The surface of Schizosaccharomyces pombe Ten1 covered by this antibody Fv combines a short helical stretch, several strands and nearby loops, including the N-terminus. Valines and leucines give it a hydrophobic patch, and aspartates, lysines and arginines supply charges of both signs.

The target sequence is: MDSAKLIFINQINDCKDGQKLRFLGCVQSYKNGILRLIDGSSSVTCDVTVVLPDVSIQKHEWLNIVGRKRQDGIVDVLLIRSAVGINLPRYRQMVSERQKCD

The starting Fv is: VH: QVQLQQSGPRLVRPSQTLSLTCAISGDSISSKSYLWSWIRQSPSRGLEWLGRTYLRSSWGNDYAVSVKSRITVNPDTSRNQFTLQLNSVTPEDTALYYCARLEISYEKRRKITFDYWGQGTLVTVSS VL: QSALTQPASVSGSPGQSITISCTGTSSNIGGYYYVNWYQQHPDKAPKVLLYEVSKRASGVSSRFSGSKSGNTASLTISGLQAEDQADYHCSSRAGGLRFVFGGGTKLTVL

Modelled complex:
């Protein structure tokens, strides 16, 4: 019932509080359970505390995120997956096409 | 079939140390998917989370502020169990004590719940 | 003096619907979507009923539903049955991986 909405980082602020989201972002920083992701000039702060990822998260790594938007604009992360090797232009085209079919 | 089996004394005098053990079967205490927790229950305070131990790069602990100065939770990997020590007890520490597993793994399923509980140990603190 | 406030008791007749409230602050229920409900029968450990506000644990009847609005979460039980007579506890994430609990609500089915 509660499926994740496929979006770009610059669209997160337009989403409802509590909205389940799926997006791609590039790691800018990771410290004390807080992950900063970017895509172009847009950024989002993610709380990964409840995920407690076992693997090293590296700066400039691309990640696929599923999470919930909080009232303060932070995304509570539910799932992290590495997106190593992703074709970014193709991915962005796919997201745009999926959003038109909404 | 995960089971948590508790043991320890049921009577403790004031100012002494309350010690309880939680033995784990059907799972490993060293699993990185779980936090191993102690929770107590009393009529006046209901359920109260006390603290936990867990494994990441090394063993870690988190404790509730209310008991932080008196509590220790230790793993015992060779016996697949973990312990609670609560120092300097008073009658207000009289409660039904539970150990519980908190699921936090993101790999397959993510339920942030206390999904398995021990049978409970009623500990009375009185002189 | 639990961190979350629940009514001490609630009663209902078989077949009725009842709602149990759980009120906290913006630092727990209001700020996070990690509200759980636990059912506890006499002399038993608590058992997960709902998680993430409204998701039912495996094997839990659709008669149990959950919601939240602002700083208050709610558990609704429809079509009350005798076996629903139990204590009900809410919990919420309160920062980091800390959880706080309500004082518990005794449900009596009359």
């Amino acid at each position: 019932m509660d499926s994740a909405k496929l979006i770009f980082i610059n669209q997160i602020n337009d989403c409802k509080d509590g909205q389940k989201l799926r997006f791609l972002g590039c790691v800018q920083s990771y410290k004390n359970g807080i992950l900063r992701l970017i895509d172009g000039s847009s950024s989002v702060t993610c709380d990964v505390t409840v995920v407690l990822p076992d693997v090293s998260i590296q700066k400039h790594e691309w990640l696929n995120i599923v999470g919930r938007k909080r009232q303060d604009g932070i995304v509570d992360v539910l799932l992290i997956r590495s997106a190593v090797g992703i074709n970014l232009p193709r991915y962005r085209q796919m997201v745009s096409e999926r959003q038109k079919c909404d | 079939q995960v089971q948590l089996q508790q043991s320890g004394p049921r009577l403790v005098r004031p100012s002494q140390t309350l010690s309880l053990t939680c033995a784990i079967s059907g799972d490993s205490i060293s699993s990185k998917s779980y936090l191993w927790s102690w929770i107590r229950q009393s009529p006046s305070r209901g359920l109260e989370w006390l603290g936990r131990t867990y494994l990441r790069s090394s063993w870690g602990n988190d404790y509730a502020v209310s008991v932080k100065s008196r509590i220790t939770v230790n793993p015992d990997t060779s016996r697949n169990q973990f312990t609670l020590q609560l120092n300097s007890v008073t009658p207000e520490d009289t409660a039904l004590y539970y150990c519980a597993r908190l699921e936090i793994s993101y790999e397959k399923r993510r339920k942030i719940t206390f999904d398995y509980w021990g049978q409970g140990t009623l500990v009375t603190v009185s002189s | 003096q639990s961190a979350l406030t629940q009514p001490a008791s609630v009663s209902g007749s078989p077949g009725q619907s009842i709602t149990i409230s759980c009120t906290g602050t913006s630092s727990n229920i209001g700020g996070y979507y990690y509200v759980n409900w636990y059912q506890q029968h006499p002399d038993k450990a608590p058992k997960v009923l709902l998680y993430e506000v409204s998701k039912r644990a495996s094997g839990v009847s659709s008669r149990f539903s959950g919601s939240k609005s602002g700083n208050t979460a709610s558990l609704t039980i429809s079509g009350l049955q005798a076996e629903d007579q139990a204590d009900y506890h809410c919990s919420s994430r309160a920062g980091g991986l800390r959880f706080v609990f309500g004082g518990g609500t005794k449900l009596t089915v009359l």

Binder residues are marked HC for the heavy chain or LC for the light chain, and numbering runs sequentially along each chain, without an antibody numbering scheme. On Ten1, the hydrophobic residues include V50, V51, L52 and L78, the acidic ones D2, D47, D54 and D76, and the basic ones K20, R68 and R70. All structures here, and all verdicts on whether a substitution strengthens, weakens or maintains binding, are computed rather than measured. Each step is compared with the parent, the best design up to that point.

Step 1 makes HC Y106->V in CDR-H3 and is expected to leave affinity about the same. A large aromatic side chain gives way to a small branched one. Neither version can be placed reliably on Ten1, so there are no contacts to compare, and the starting design remains the parent.

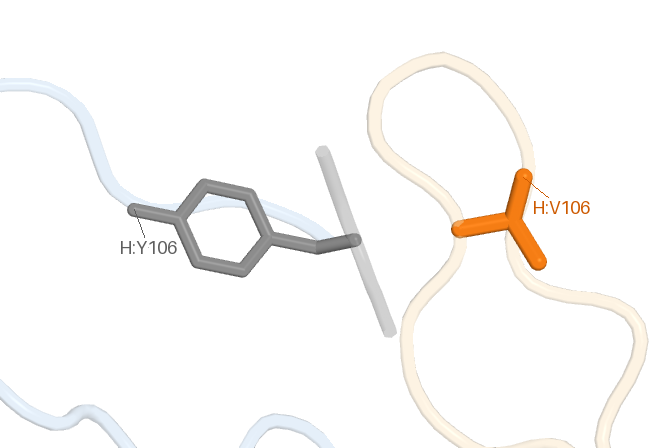
HC Y106->V is shown with the old binder laid onto the new pose, the old side chain gray and the new one orange; target residues are blue in close-ups, but none is near enough to draw here. Dashes in these pictures mark polar contacts in a single prediction; the text follows the consensus of the predictions, so the two can differ.

Step 2 combines HC Y106->V/LC Y32->D, which is expected to reduce affinity. Since the HC substitution alone makes little difference, the likely cause is the exchange of a CDR-L1 ring for a short acidic side chain. The binding geometry is too uncertain to say why, and the pair is dropped.

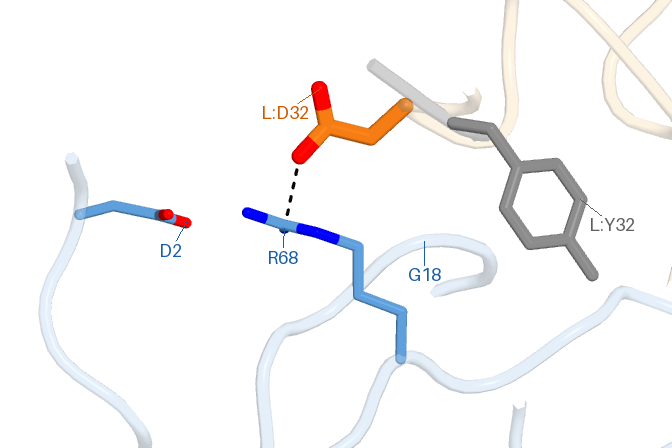
LC Y32->D is shown with Ten1 D2, G18 and R68, the old binder overlaid on the new pose.

In step 3, LC L97->Y in CDR-L3 lowers the expected affinity. Tyrosine is bulkier and more polar than leucine, but without a dependable model of the complex neither property can be blamed. The leucine stays.

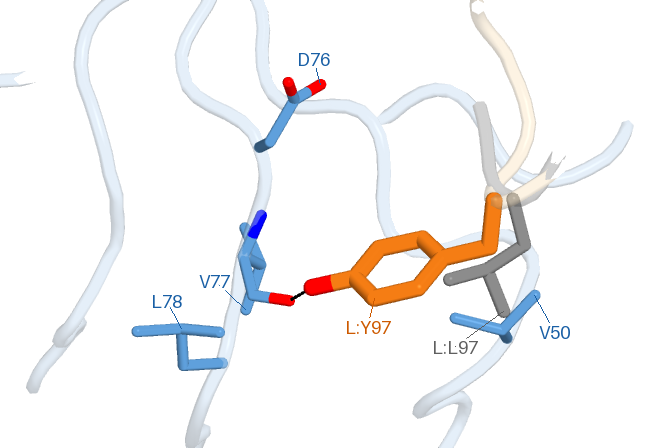
LC L97->Y appears beside Ten1 V50, D76, V77 and L78, with the old binder superimposed on the new pose.

Step 4 introduces LC K55->Q/LC G96->Q, and a reduction in affinity is expected. One substitution removes a positive charge from CDR-L2, while the other adds a side chain at a flexible glycine in CDR-L3. This step cannot separate their effects and offers no trustworthy contacts. The parent is unchanged.

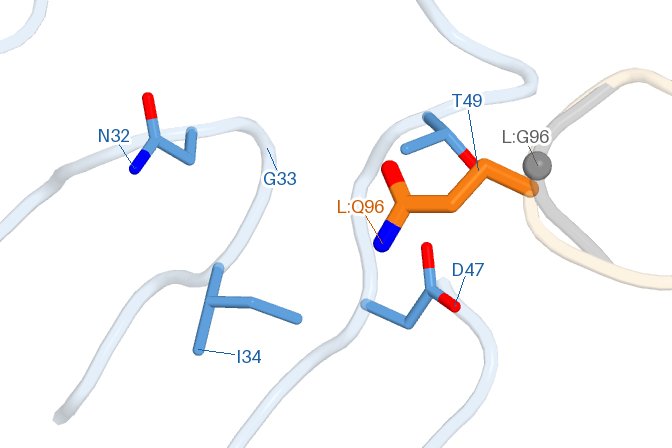
LC G96->Q is drawn with Ten1 N32, G33, I34, D47 and T49.

Step 5, LC E52->Y, is expected to reduce affinity. CDR-L2 loses a carboxylate and gains a neutral ring. Either the missing charge or the added bulk could matter, but the placement on Ten1 is unresolved. The glutamate is retained.

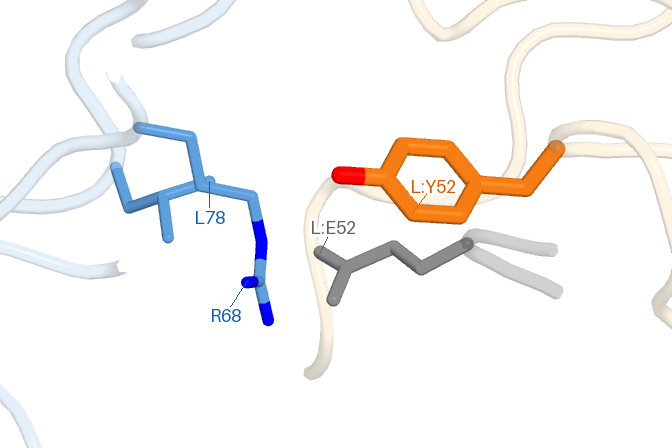
LC E52->Y is shown with Ten1 R68 and L78.

With HC R110->I in step 6, expected affinity is essentially unchanged. Replacing a long cation with a branched hydrophobe suggests that this CDR-H3 charge is dispensable in the starting design, although no reliable structure backs that reading. The substitution is not kept.

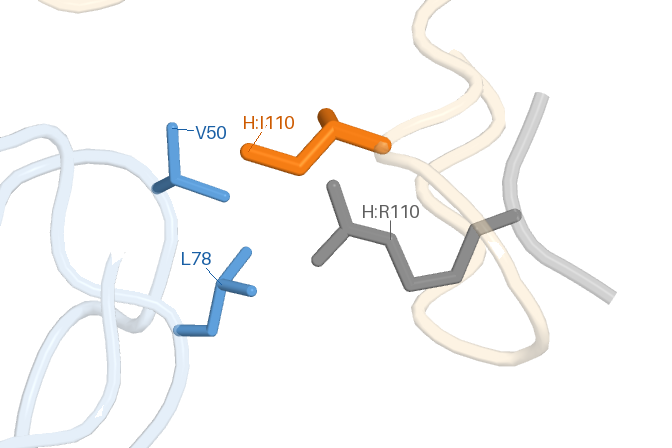
HC R110->I is shown with Ten1 V50 and L78, the old binder laid onto the new pose.

Step 7 makes LC Y33->K in CDR-L1 and is expected to reduce affinity. A flat ring becomes a flexible, positively charged chain. Neither design has a settled orientation on the target to explain the result, and the parent stands.

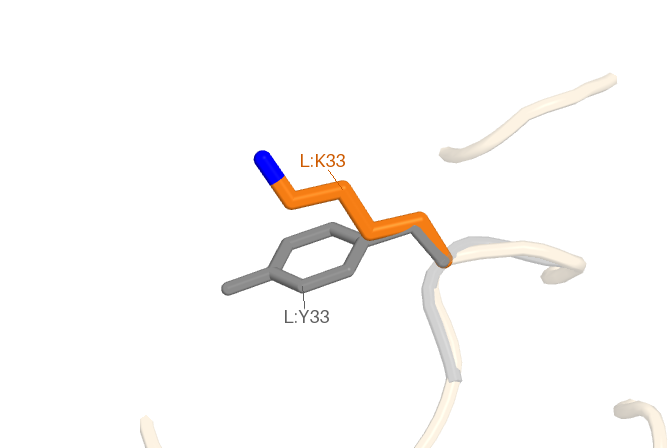
LC Y33->K is shown with the old binder overlaid on the new pose and no Ten1 residue close enough to draw.

In step 8, LC Y33->Q also lowers the expected affinity. Glutamine is neutral, so loss of the tyrosine is a more plausible common cause than the charge of lysine. That inference rests on the two outcomes alone, since the complex is still poorly defined. The tyrosine stays.

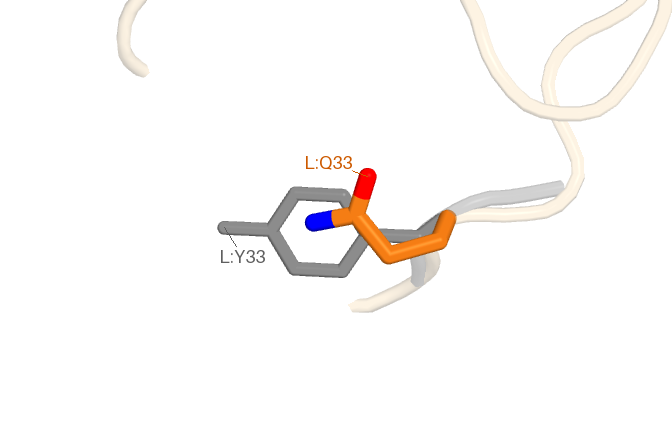
LC Y33->Q is shown with the old binder superimposed on the new pose and no target residue within drawing range.

Reduced affinity is expected from step 9, LC R93->Y in CDR-L3. Tyrosine preserves a large side chain with a planar group but cannot form arginine's salt bridges. The models are too uncertain to identify a lost partner, and the substitution is discarded.

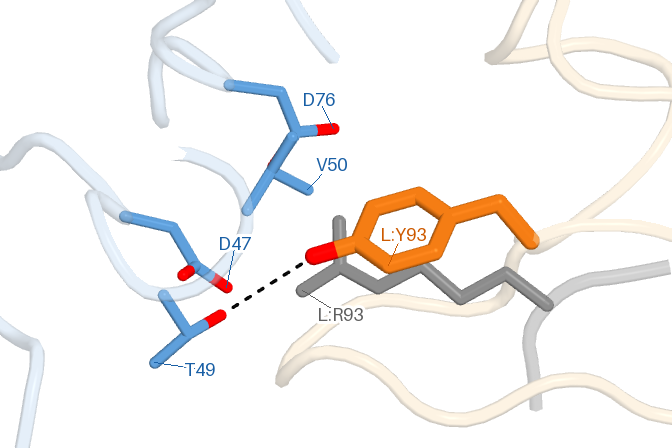
LC R93->Y appears with Ten1 D47, T49, V50 and D76.

Step 10, HC K32->D in CDR-H1, is expected to reduce affinity. This charge reversal would be unfavorable near an acidic part of Ten1, though neither design is positioned firmly enough to establish that. The lysine is retained.

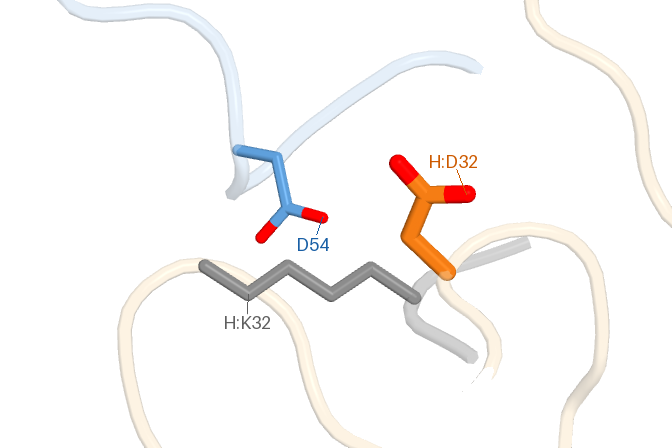
HC K32->D is drawn with Ten1 D54.

Step 11, HC I29->V in CDR-H1, is expected to enhance affinity. The side chain shrinks by one carbon, and the Fv now takes up a defined position on Ten1. HC V29 has no consistent contact with the target, so direct interactions do not explain the gain. An indirect effect on the shape or packing of the loop is possible. This design becomes the parent.

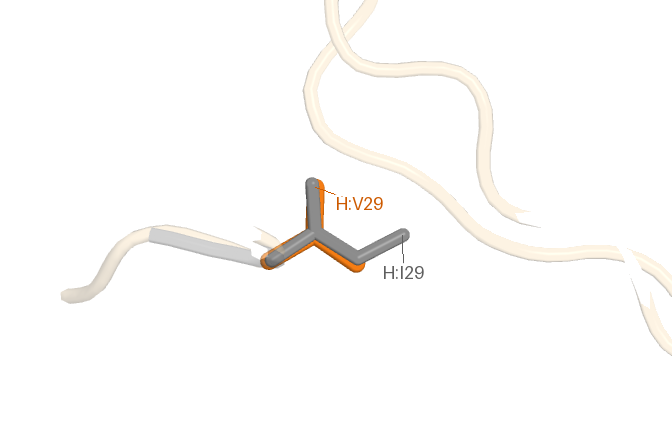
HC I29->V is shown with no Ten1 residue near enough to draw.

Step 12 adds LC G31->R in CDR-L1, with little change in expected affinity. The glycine only grazes Ten1 R70, whereas the arginine lies against it. Elsewhere, HC I112 gains contact with Ten1 V50, LC Y33 loses contact with Ten1 R68, and LC K55 is no longer close to the like charge of Ten1 K20. These shifts may roughly cancel, and packing two arginines together may carry an electrostatic cost. The parent stays as it is.

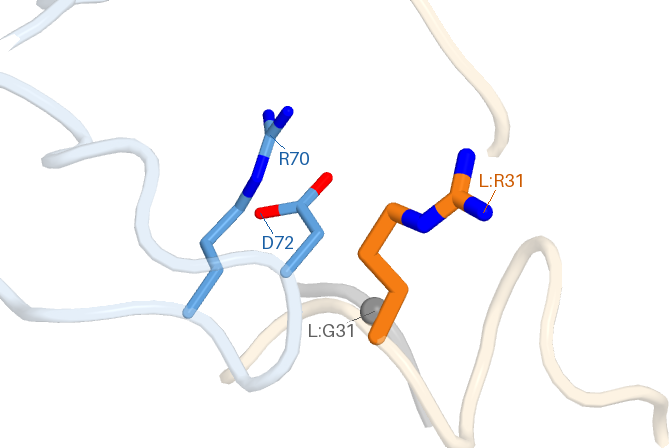
LC G31->R is shown with Ten1 R70 and D72.

Step 13 combines LC G31->R/LC K55->Q, and enhanced affinity is expected. LC R31 again rests against Ten1 R70. In CDR-L2, the parent's LC K55 sits near Ten1 K20 and R68, both positive, while the neutral glutamine avoids that repulsion and hydrogen-bonds to Ten1 D2. LC Y33 loses its packing against Ten1 D17.

Because LC G31->R alone makes little difference, the gain points to the glutamine, at least alongside LC R31. The same glutamine is part of the unfavorable pair in step 4, where the accompanying substitution or the different parent may account for the result. Both LC R31 and LC Q55 are carried forward.

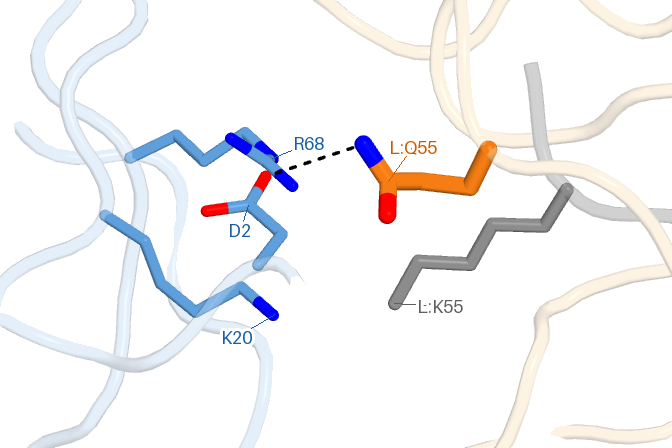
LC K55->Q appears with Ten1 D2, K20 and R68.

In step 14, LC Y34->M in CDR-L1 is expected to enhance affinity greatly. The tyrosine contacts Ten1 V50, D76 and L78 and hydrogen-bonds to the backbone of Ten1 V77. Methionine keeps only the contact with Ten1 V50. Elsewhere, LC Y33 regains Ten1 D17 and LC R93 is relieved of its proximity to Ten1 R70, although LC E52 now approaches the like charge of Ten1 D2.

The contacts alone do not account for so large a gain. One interpretation is that a slim, flexible hydrophobe fits beside Ten1 V50 more easily than a rigid ring and lets the neighboring loops settle. The methionine joins the parent.

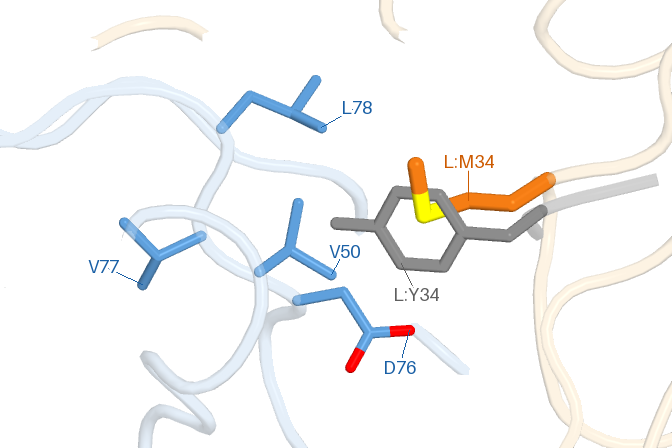
LC Y34->M is drawn with Ten1 V50, D76, V77 and L78.

Step 15 makes the reversion LC Q55->K, which is expected to reduce affinity. Glutamine packs against Ten1 D2 and hydrogen-bonds to its backbone. Lysine forms a salt bridge with that aspartate but also comes close to Ten1 K20.

The heavy chain shifts too. HC I104 gains packing with Ten1 V50 and V51, and HC Y106 forms a backbone-to-backbone hydrogen bond with Ten1 V51. Meanwhile HC L35 leaves Ten1 L52, and HC R56 loses its hold on Ten1 L52 and D54. The new interactions apparently do not repay the repulsion and the lost contacts, in agreement with step 13. The glutamine stays.

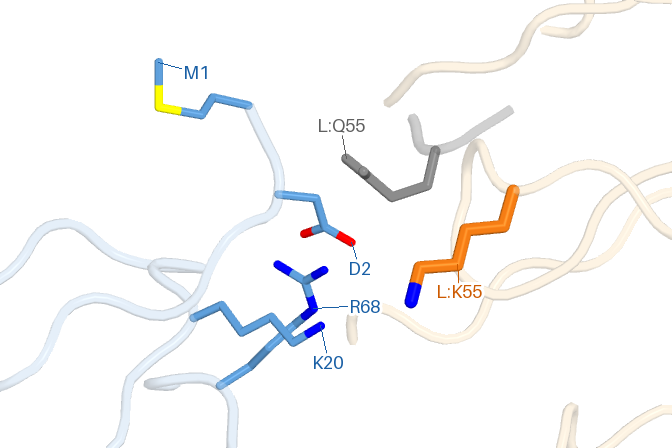
LC Q55->K is shown with Ten1 M1, D2, K20 and R68.

For step 16, HC R56->Y in CDR-H2, a large reduction in affinity is expected. Arginine hydrogen-bonds to the backbone of Ten1 L52 and lies against Ten1 D54, whereas tyrosine rests on Ten1 P53. The salt bridge from HC K32 to Ten1 D54 disappears, as does the packing of HC L35 and HC I104 against Ten1 L52.

In exchange, HC S57 hydrogen-bonds to Ten1 D54, HC Y106 meets Ten1 L52, and HC R110 hydrogen-bonds to the backbone of Ten1 V51. These do not appear to compensate, which suggests that the long, positive hydrogen-bond donor helps align the heavy chain on this loop. The arginine is retained.

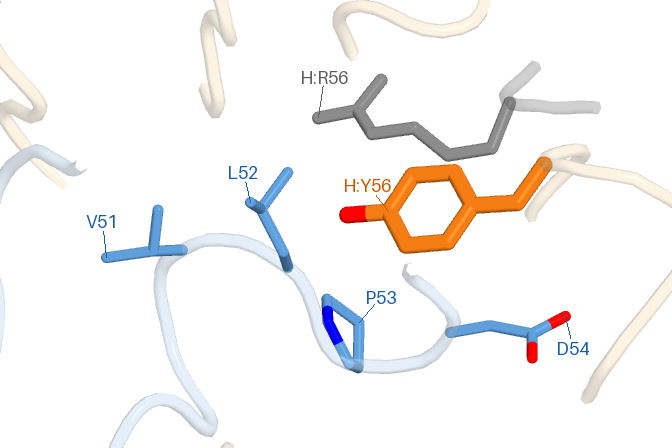
HC R56->Y appears with Ten1 V51, L52, P53 and D54.

The best design overall comes from step 14 and carries HC I29->V/LC G31->R/LC Y34->M/LC K55->Q. Its expected affinity is far above that of the starting Fv, and its interface is predicted with moderate confidence.

Its sequence is: VH: QVQLQQSGPRLVRPSQTLSLTCAISGDSVSSKSYLWSWIRQSPSRGLEWLGRTYLRSSWGNDYAVSVKSRITVNPDTSRNQFTLQLNSVTPEDTALYYCARLEISYEKRRKITFDYWGQGTLVTVSS VL: QSALTQPASVSGSPGQSITISCTGTSSNIGRYYMVNWYQQHPDKAPKVLLYEVSQRASGVSSRFSGSKSGNTASLTISGLQAEDQADYHCSSRAGGLRFVFGGGTKLTVL

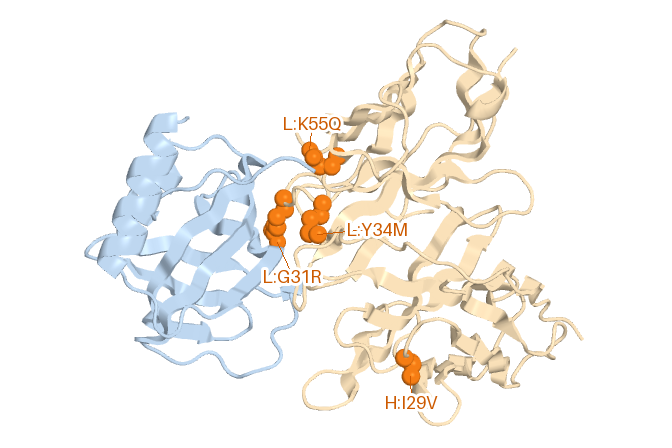
The whole final complex is shown with Ten1 pale blue, the binder pale orange and the side chains that differ from the start as orange spheres.

On this surface, the predictions favor mostly aliphatic side chains over Ten1 V50 and L52. LC M34, LC L97 and HC I112 cover the valine, while HC L35, HC Y54, HC I104 and LC L97 surround the leucine. Tyrosine is disfavored at LC 34 and LC 97. It is preferred to the polar replacements tried at LC 32, against Ten1 R70 and D76, and at LC 33, against Ten1 D17 and G18. At HC 29, which has no steady contact, valine is favored over isoleucine.

The predictions also favor matched charges around that patch: HC K32 and HC R56 at Ten1 D54, LC R93 bridging Ten1 D47 and D76, and LC E52 paired with Ten1 R68. These final contacts offer a plausible, retrospective explanation for steps 5, 9 and 10. At LC 55, where Ten1 D2 lies near Ten1 K20 and R68, a neutral hydrogen-bonding side chain is preferred. The changes to avoid, by these predictions, are lysine at that mixed-charge site, an acid at HC 32, and tyrosine in place of LC E52, LC R93 or, above all, HC R56.